Antibody mutations against a bacterial HEAT repeat domain

The target is a HEAT repeat domain-containing protein from Bacteria, and the sequence used here may be only one domain of it. HEAT repeats are pairs of helices that stack side by side into an elongated scaffold. The binder is an antibody Fv, made of one heavy-chain and one light-chain variable domain.

Target sequence: MAARLDWQRLCAVLEDLARRDWLHVDAMVAAYRAVVATVHPALLEERLERSSDPRLRRLALEALKRAVRPKEGWSTELRAKLTAYRSDPSPLVAGAAAYVFLPEG

Starting antibody: VH: QVQLVQSGAEVKKPGASVKVSCKVSGYTDDYYAIHWVRQAPGKGLEWMGGFYVGYDKAIYAQKFQGRVTMTEDTSTDTAYMELSSLRSEDTAVYYCATMMYYGPLPGTEDPWGQGTLVTVSS VL: QSVVTQPPSVSAAPGQKVTISCSGSSSNIGVVIVSWYQQLPGTAPKLLIYDSSQRPSGIPDRFSGSKSGTSATLGITGLQTGDEADYYCGTLDRSKNSEVFGGGTKLTVL

A model of the two together, with the target as the first chain:
Amino acid sequence: MAARLDWQRLCAVLEDLARRDWLHVDAMVAAYRAVVATVHPALLEERLERSSDPRLRRLALEALKRAVRPKEGWSTELRAKLTAYRSDPSPLVAGAAAYVFLPEG
Amino acid sequence: QVQLVQSGAEVKKPGASVKVSCKVSGYTDDYYAIHWVRQAPGKGLEWMGGFYVGYDKAIYAQKFQGRVTMTEDTSTDTAYMELSSLRSEDTAVYYCATMMYYGPLPGTEDPWGQGTLVTVSS
Amino acid sequence: QSVVTQPPSVSAAPGQKVTISCSGSSSNIGVVIVSWYQQLPGTAPKLLIYDSSQRPSGIPDRFSGSKSGTSATLGITGLQTGDEADYYCGTLDRSKNSEVFGGGTKLTVL
């Protein structure tokens, strides 16, 4: 029953694990799910979008997708963020962003 | 645990229509897409289209545009695919499959339904 | 034929390694992530690889995926007779705004 880190400390832990080459997809998925259960996804997206590690930027992209409310659609700002992800230097990030459905085409 | 359960096998004559259902259970999220993929006997997978539930929008493969309608009833969490003007080459197993909008990174592949055999013969 | 192509069959002995290729173009594999699906005889397909290289929970690490240029590769090591199946790659073709599957590869374990 160890004390649970707040979500910003959890992001810092993920960044440290990434620097040590200890970051695994299972930890990323668990952290993502724990954070978005209680934190608006846009905050997580903003926290990770400029991470030096492409795995964390891929997580930021996932948070972006969840931040979009389907009835409100993709705002100009959110579409600009998606465009930036589609141009990410990492094929991991750019390829996932290229898959994202846009209802307006 | 997400499960997709499809309606039973159908036998149709050329020129008729078929409507296959896909009941989705076990989701805890409001946003997903239902894709329809068919497989003729001995052949590969062929994407027919997808319905994006939160957007209430369908995207159809060009080959099926004009013959297929994909819908969802949120009150029953059931998706439908209706294919009209059936021909013998439409004989296939029809699958529904889900994908979360926010994607494959969560690690759990969205499941496929068990398949619905549609046989078109005179 | 499929916009994305795969060899129709591959085979190898138990315990060996096999790779299955998936060849596309700059409108699909060259810019979009790739998924791999396993279809055991008489069953629905099952997701094997997502994000080009990631395994869903429950998929053993002897299955691997990679992507380079306009091609993707599924690798399977330590082959078992239970791996006999059809394998499909899948992606989005952005020029057609359509999901596409490769034609499938039948794996035989001899």

Residues are numbered sequentially along each chain as shown, not by an antibody numbering scheme. The antibody addressed a surface built from both helices and loops. One part was rich in positive charge, with R33, R58, K65, R66 and R86. Another was greasy and aromatic, with P70, W74, Y99, F101 and P103. In the starting model, heavy-chain D29 formed a salt bridge with target R66, light-chain D51 formed one with R58, and light-chain I33 paired backbone to backbone with G95.

Nothing here was tested at the bench: both the structures and the effects of the mutations were computed by a structure prediction model. Each mutant was built on the current lead, meaning the best design up to that point, and was compared with it.

1. The first mutant carried heavy-chain P106A and light-chain R94P. P106, in CDR-H3, used its backbone to hydrogen-bond target R33. R94, in CDR-L3, sat near R86, a residue of the same charge. Predicted affinity decreased sharply, so the starting design stayed the current lead. The model gave no trustworthy placement for either new residue. Relieving a like-charge pair might have been expected to help, so the known contacts do not explain the drop, and the two mutations cannot be separated.

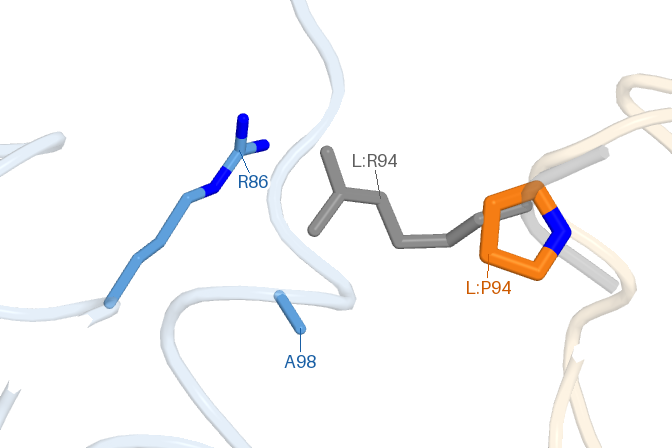
Light-chain R94P near target R86 and A98, with the old side chain in gray, the new one in orange and the target in blue, the mutant being laid onto the earlier pose. The close-ups each come from a single predicted structure, whose polar contacts are dashed; a bond that most other predictions lack is treated as absent in the text.

2. The next mutant combined heavy-chain Y31N and Y52F with light-chain V32L and S98A. Y31 (CDR-H1) rested on target P70, Y52 (CDR-H2) on F101, and V32 (CDR-L1) on A98 and Y99, while S98 (CDR-L3) had no lasting contact. The result was a large decrease in predicted affinity, and the current lead was kept. Again the new contacts could not be modelled reliably. Asparagine offers P70 less surface than tyrosine, which may have contributed, but four mutations came at once.

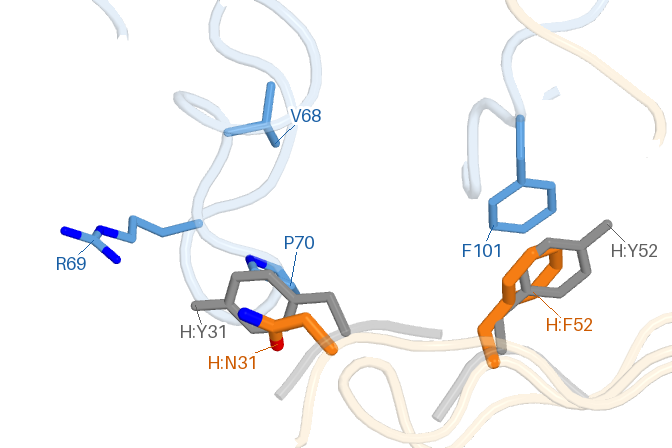
Heavy-chain Y31N and Y52F beside target V68, R69, P70 and F101, laid onto the earlier pose.

3. Heavy-chain L105Q was paired with light-chain R94E. L105, in CDR-H3, lay against target L59 and E62; R94 was still close to R86. Predicted affinity again decreased sharply, leaving the current lead unchanged. No dependable pose emerged. Polar glutamine is probably a poorer partner for L59 than leucine was. Glutamate at 94 should have suited R86 by charge, yet it brought no visible rescue.

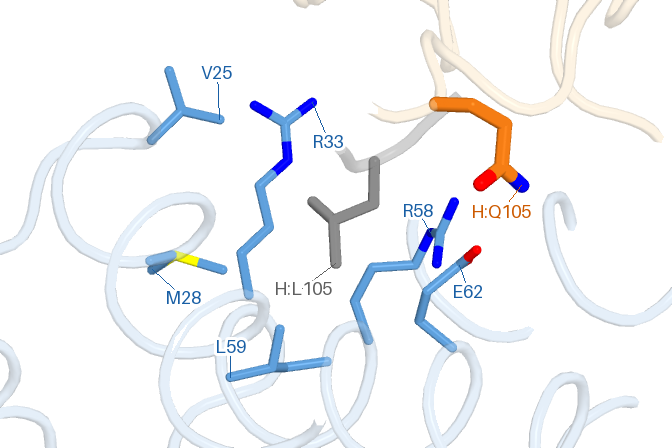
Heavy-chain L105Q near target V25, M28, R33, R58, L59 and E62, laid onto the earlier pose.

4. Light-chain R94M was made alone, removing the positive charge beside target R86 and putting a flexible, nonpolar side chain in its place. On its own, this mutation caused a large decrease in predicted affinity, and the current lead stood. The new side chain could not be placed with confidence. The arginine evidently mattered to the prediction, although its one noted contact, a like-charge neighbor, does not show why.

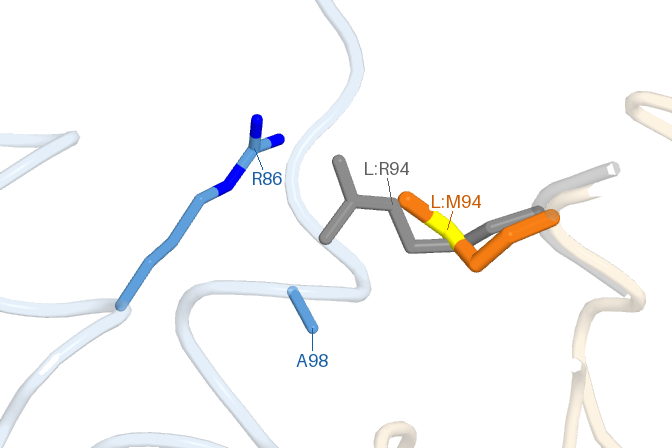
Light-chain R94M near target R86 and A98, laid onto the earlier pose.

5. This mutant joined two heavy-chain mutations, Y31R and P106D. Y31 touched target P70, and the backbone of P106 hydrogen-bonded R33. Predicted affinity increased, and the double mutant became the current lead. The side chain of R31 now hydrogen-bonded the backbones of R66 and V68 while still touching P70, despite the like charges of R66 and R69 nearby. D106 formed a salt bridge with R33, and light-chain D51 gained a hydrogen bond to Y32. These added polar contacts probably outweighed the crowding of positive charge, though the two mutations were not tested apart.

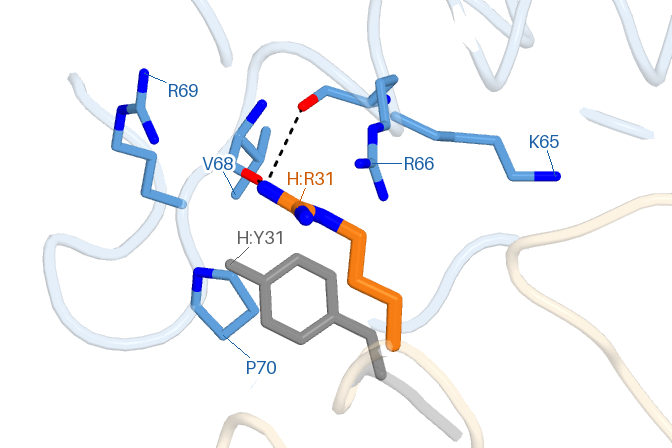
Heavy-chain Y31R among target K65, R66, V68, R69 and P70.

6. Heavy-chain Y55F and G107D came next. Y55, in CDR-H2, hydrogen-bonded target W74 and lay against P70, F101 and P103; G107, in CDR-H3, had no steady contact. Predicted affinity decreased, so the mutant was set aside. F55 kept its greasy neighbors and added V68 and W74, but the hydrogen bond was gone, as was the one between light-chain D51 and Y32. D107 only grazed R33. Losing the tyrosine's hydroxyl is a likely part of the cost.

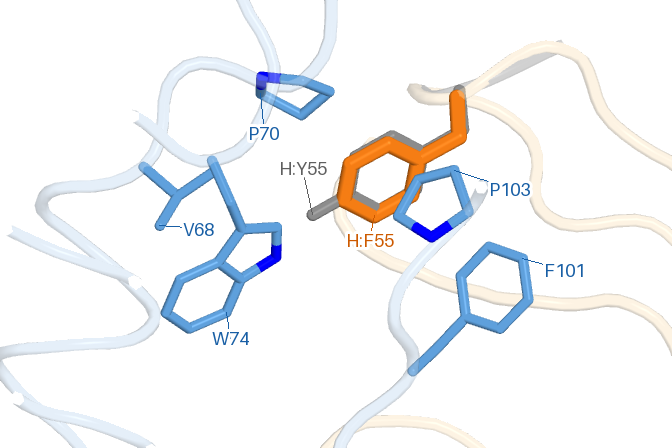
Heavy-chain Y55F against target V68, P70, W74, F101 and P103.

7. Light-chain Y50I was a single mutation in a framework residue next to CDR-L2, where the tyrosine lay against target Y32. Predicted affinity was essentially unchanged, and the current lead was retained. I50 made no steady contact with the target. The aromatic contact with Y32 therefore seems to have contributed little here.

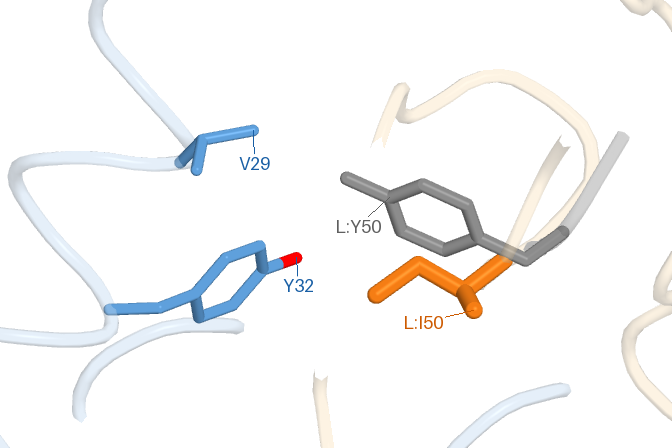
Light-chain Y50I near target V29 and Y32.

8. Heavy-chain M100D, also made alone, replaced a greasy CDR-H3 residue that touched target Y99 with a negatively charged one. Predicted affinity increased, and D100 was carried into the new current lead. The aspartate still touched Y99, and no other contact changed. The gain can be assigned to this mutation, but the contacts do not reveal its cause.

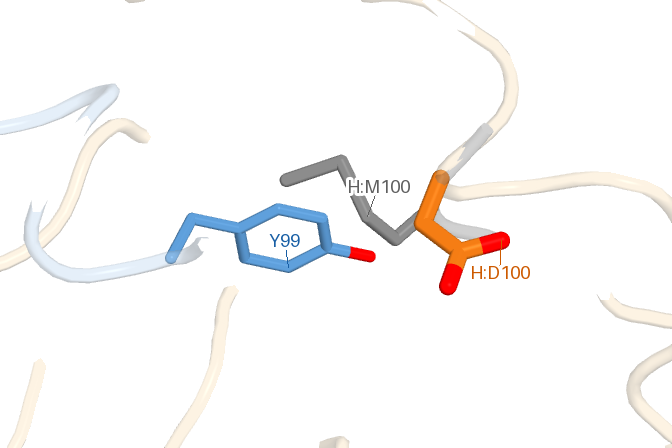
Heavy-chain M100D beside target Y99.

9. Two heavy-chain mutations followed, Y52F and P104I. Y52 lay against target F101, and P104, in CDR-H3, against Y32. Predicted affinity decreased, and the current lead held. The antibody shifted on the target. F52 kept F101 and reached P103, but I104 lost Y32 and only brushed R58 and E62. The D29 salt bridge with R66 and the R31 hydrogen bond to the R66 backbone both disappeared. Those lost polar links are the likeliest reason, without showing which mutation was responsible.

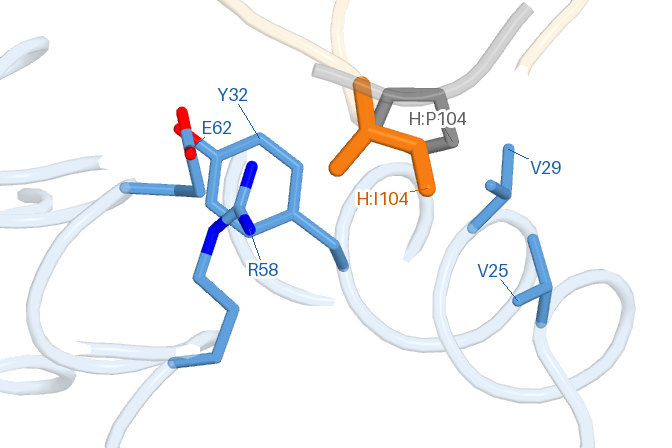
Heavy-chain P104I near target V25, V29, Y32, R58 and E62.

10. This mutant held heavy-chain D29G and Y55F with light-chain L92M and E99D. D29 (CDR-H1) formed the salt bridge with target R66, and Y55 hydrogen-bonded W74 and touched P70, F101 and P103. In CDR-L3, L92 touched Y99, and E99 both touched and hydrogen-bonded it. Predicted affinity decreased sharply, and all four mutations were dropped. G29 touched nothing, and F55 had no hydrogen bond to W74. M92 kept its contact, while D99 kept only the hydrogen bond. Loss of the charge pair with R66 probably hurt, but its share cannot be measured.

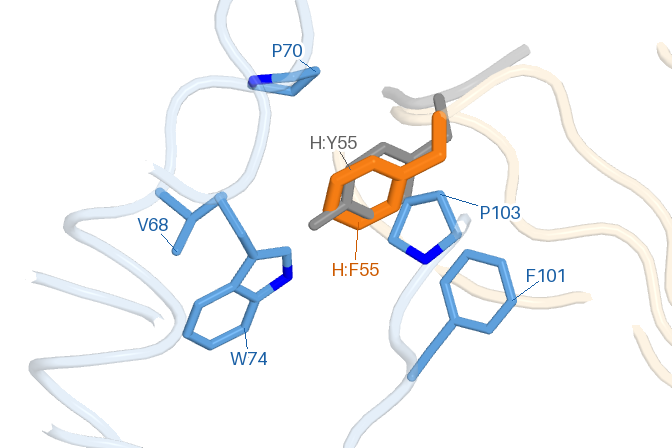
Heavy-chain Y55F against target V68, P70, W74, F101 and P103.

11. Heavy-chain R31D, D100N and D106P were combined with light-chain R94P. R31 hydrogen-bonded the target backbone at R66 and V68, D100 touched Y99, D106 formed the salt bridge with R33, and R94 sat by R86. Predicted affinity fell by a large margin, and the current lead remained in place. The model offered no reliable contacts for the new residues. Replacing R94 may have been enough by itself, since R94M alone had done similar harm, but the other three mutations cannot be cleared.

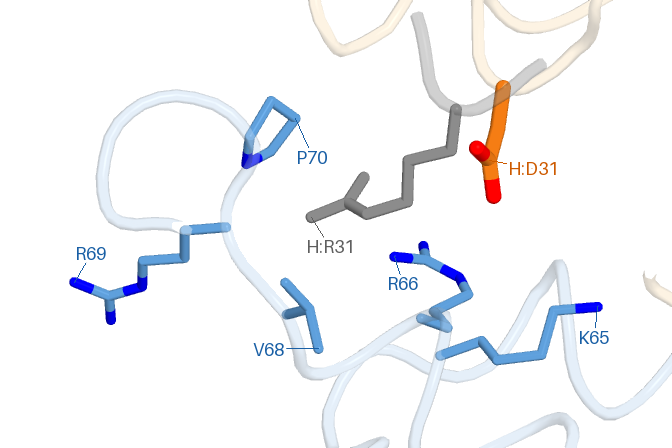
Heavy-chain R31D among target K65, R66, V68, R69 and P70.

12. Heavy-chain E109Y was joined to light-chain S57G. E109, in CDR-H3, had no steady target contact, whereas S57, in CDR-L2, hydrogen-bonded target D26. Predicted affinity decreased, and neither mutation was kept. Y109 still touched nothing, and G57 lost the link to D26. Elsewhere, D106 exchanged R33 for K65 as its salt-bridge partner, and light-chain Y50 and D51 both let go of Y32. Glycine has no side chain with which to hold D26, a plausible part of the loss.

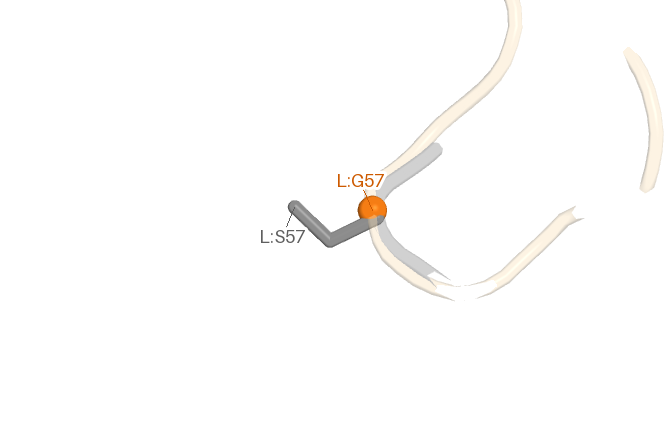
Light-chain S57G, with the old antibody laid onto the new pose and no target residue close enough to be drawn.

13. Heavy-chain Y52N and light-chain L92F were tested together. Y52 lay against target F101, and L92 against Y99. Predicted affinity decreased sharply, so the current lead did not change. N52 still touched F101 and hydrogen-bonded its backbone, while F92 touched both Y99 and F101. But the antibody shifted, costing Y55 its hydrogen bond to W74 and its contact with F101, and R31 its contact with P70. The new local contacts probably did not repay those losses.

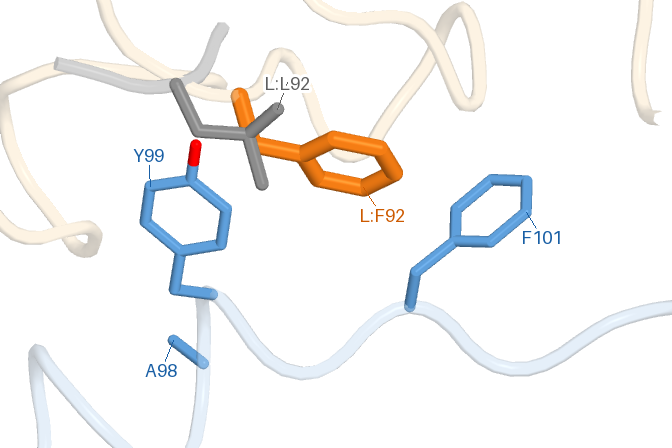
Light-chain L92F near target A98, Y99 and F101.

14. Here heavy-chain R31Y, Y52L and E109Y accompanied light-chain L92F. R31 hydrogen-bonded the target backbone at R66 and V68, Y52 touched F101, L92 touched Y99, and E109 was idle. The outcome was another large decrease in predicted affinity, and the current lead survived. No contact of the new residues could be modelled confidently. Tyrosine cannot reproduce arginine's charge, and leucine lacks an aromatic ring for F101; either could have contributed.

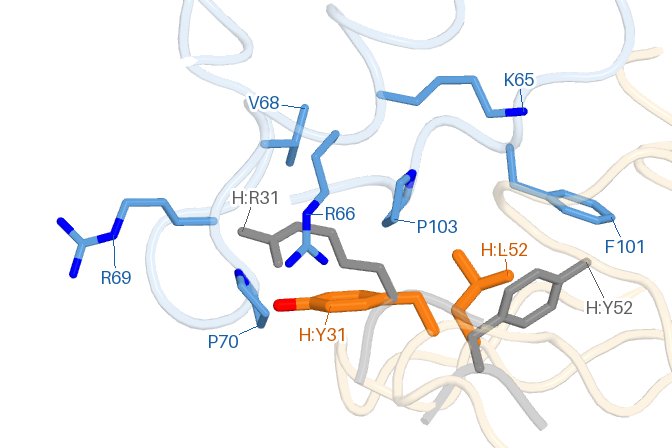
Heavy-chain R31Y and Y52L near target K65, R66, V68, R69, P70, F101 and P103.

15. Heavy-chain G54I and light-chain E99I placed isoleucine at two sites. G54, in CDR-H2, only grazed target P70, while E99 touched and hydrogen-bonded Y99. Predicted affinity decreased, and the current lead was kept. I54 reached V68 and paired backbone to backbone with K71. I99 touched Y99 and F101 but lost the hydrogen bond. Nearby, R31 and Y55 left P70, and K57 lost its hydrogen bond to the P103 backbone. The lost polar contacts probably outweighed the added greasy ones.

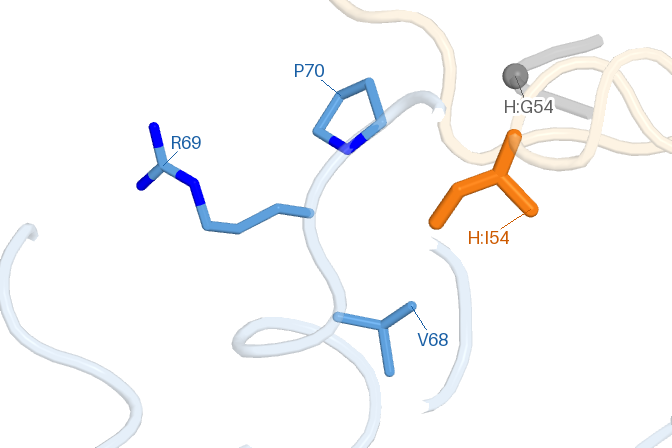
Heavy-chain G54I near target V68, R69 and P70.

16. Four mutations came together: heavy-chain A33S, Y102F and D106P, and light-chain S52N. A33 (CDR-H1) and S52 (CDR-L2) had no steady contact, Y102 (CDR-H3) only grazed target E62 and K65, and D106 held R33 by a salt bridge. Predicted affinity increased, and this mutant became the current lead. F102 now lay against V29 and Y32, P106 touched R33 without a salt bridge, N52 grazed P91 and L92, and S33 remained without contact. The nonpolar ring of F102 suits V29 and Y32, which may explain part of the gain, but no single mutation can take the credit.

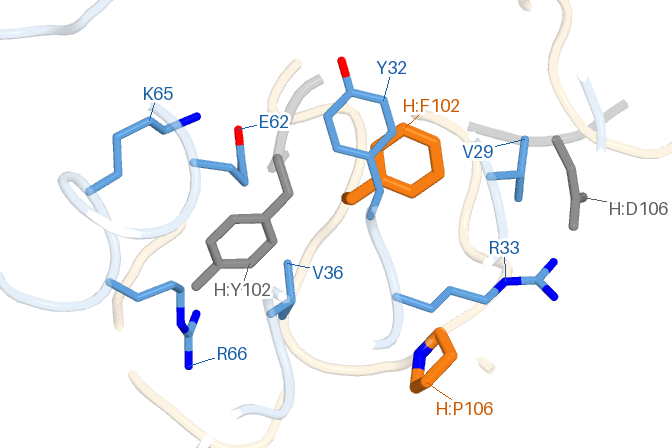
Heavy-chain Y102F and D106P near target V29, Y32, R33, V36, E62, K65 and R66.

17. Heavy-chain D30W and F102W brought in two tryptophans. D30, in CDR-H1, grazed target P70, and F102 lay against V29 and Y32. Predicted affinity decreased sharply, and the current lead was not replaced. W30 gained contact with V68 and P70, but W102 touched K65 in place of V29 and Y32. The antibody shifted, and R31 lost its hydrogen bond to the V68 backbone and its contact with P70. The larger ring at 102 may not fit where phenylalanine did, though D30W could also have caused the shift.

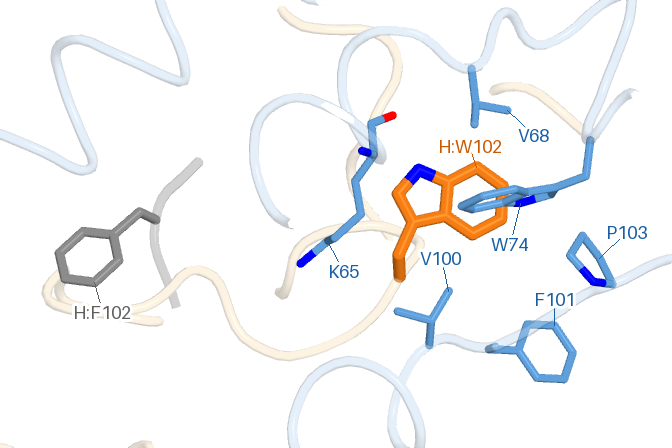
Heavy-chain F102W near target K65, V68, W74, V100, F101 and P103, with the old antibody laid onto the new pose.

The best design overall was the mutant from paragraph 16, whose predicted affinity was far higher than that of the starting antibody. It differed from the start by heavy-chain Y31R, A33S, M100D and Y102F and light-chain S52N; heavy-chain 106 had gone from proline to aspartate and back.

Final antibody: VH: QVQLVQSGAEVKKPGASVKVSCKVSGYTDDRYSIHWVRQAPGKGLEWMGGFYVGYDKAIYAQKFQGRVTMTEDTSTDTAYMELSSLRSEDTAVYYCATMDYFGPLPGTEDPWGQGTLVTVSS VL: QSVVTQPPSVSAAPGQKVTISCSGSSSNIGVVIVSWYQQLPGTAPKLLIYDNSQRPSGIPDRFSGSKSGTSATLGITGLQTGDEADYYCGTLDRSKNSEVFGGGTKLTVL

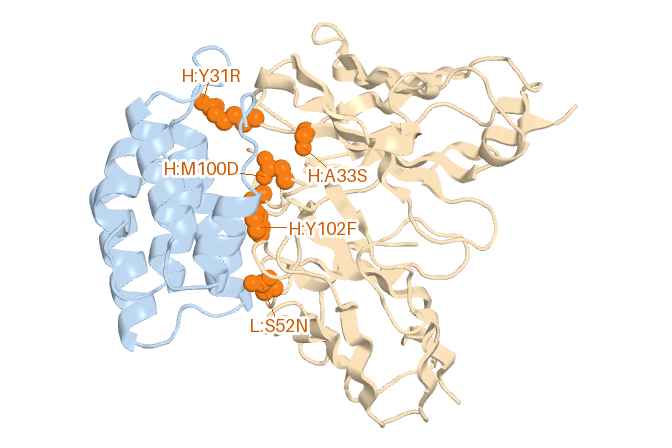
The whole final complex, with the target in pale blue, the antibody in pale orange and the side chains that differ from the start as orange spheres.

What does this target want from a binder? The predictions favor polar and charged side chains around R66. Heavy-chain D29 supplied the opposite charge, and R31 reached the backbones of R66 and V68. Replacing either was costly, though always alongside other mutations. Around F101, they favor tyrosine at heavy-chain 52 and 55. Phenylalanine, asparagine and leucine at 52 all came with losses, as did phenylalanine at 55, where the hydrogen bond to W74 vanished both times. None of these was tested alone.

In CDR-H3, the predictions favor aspartate at 100, a clean single-mutation gain without a clear structural cause. Phenylalanine at 102 suited V29 and Y32, while tryptophan there came with a large loss. Position 106 accepted either proline or aspartate, so a salt bridge to R33 appears useful but not essential.

On the light chain, R94 is the firmest lesson: proline, glutamate and methionine all accompanied sharp losses, and methionine did so alone. In the final model its side chain hydrogen-bonded the A98 backbone, a possible reason to keep it despite nearby R86. L92 and E99 both served Y99, and their replacements never helped, though they were never isolated. D51 bridged R58 and was not varied. Y50, by contrast, could become isoleucine at no predicted cost.

The predictions advise against trading hydrogen bonds or charge pairs for extra greasy contact, and against judging a mutation only by the contacts it adds. Several mutants gained local contacts while the antibody shifted and lost others.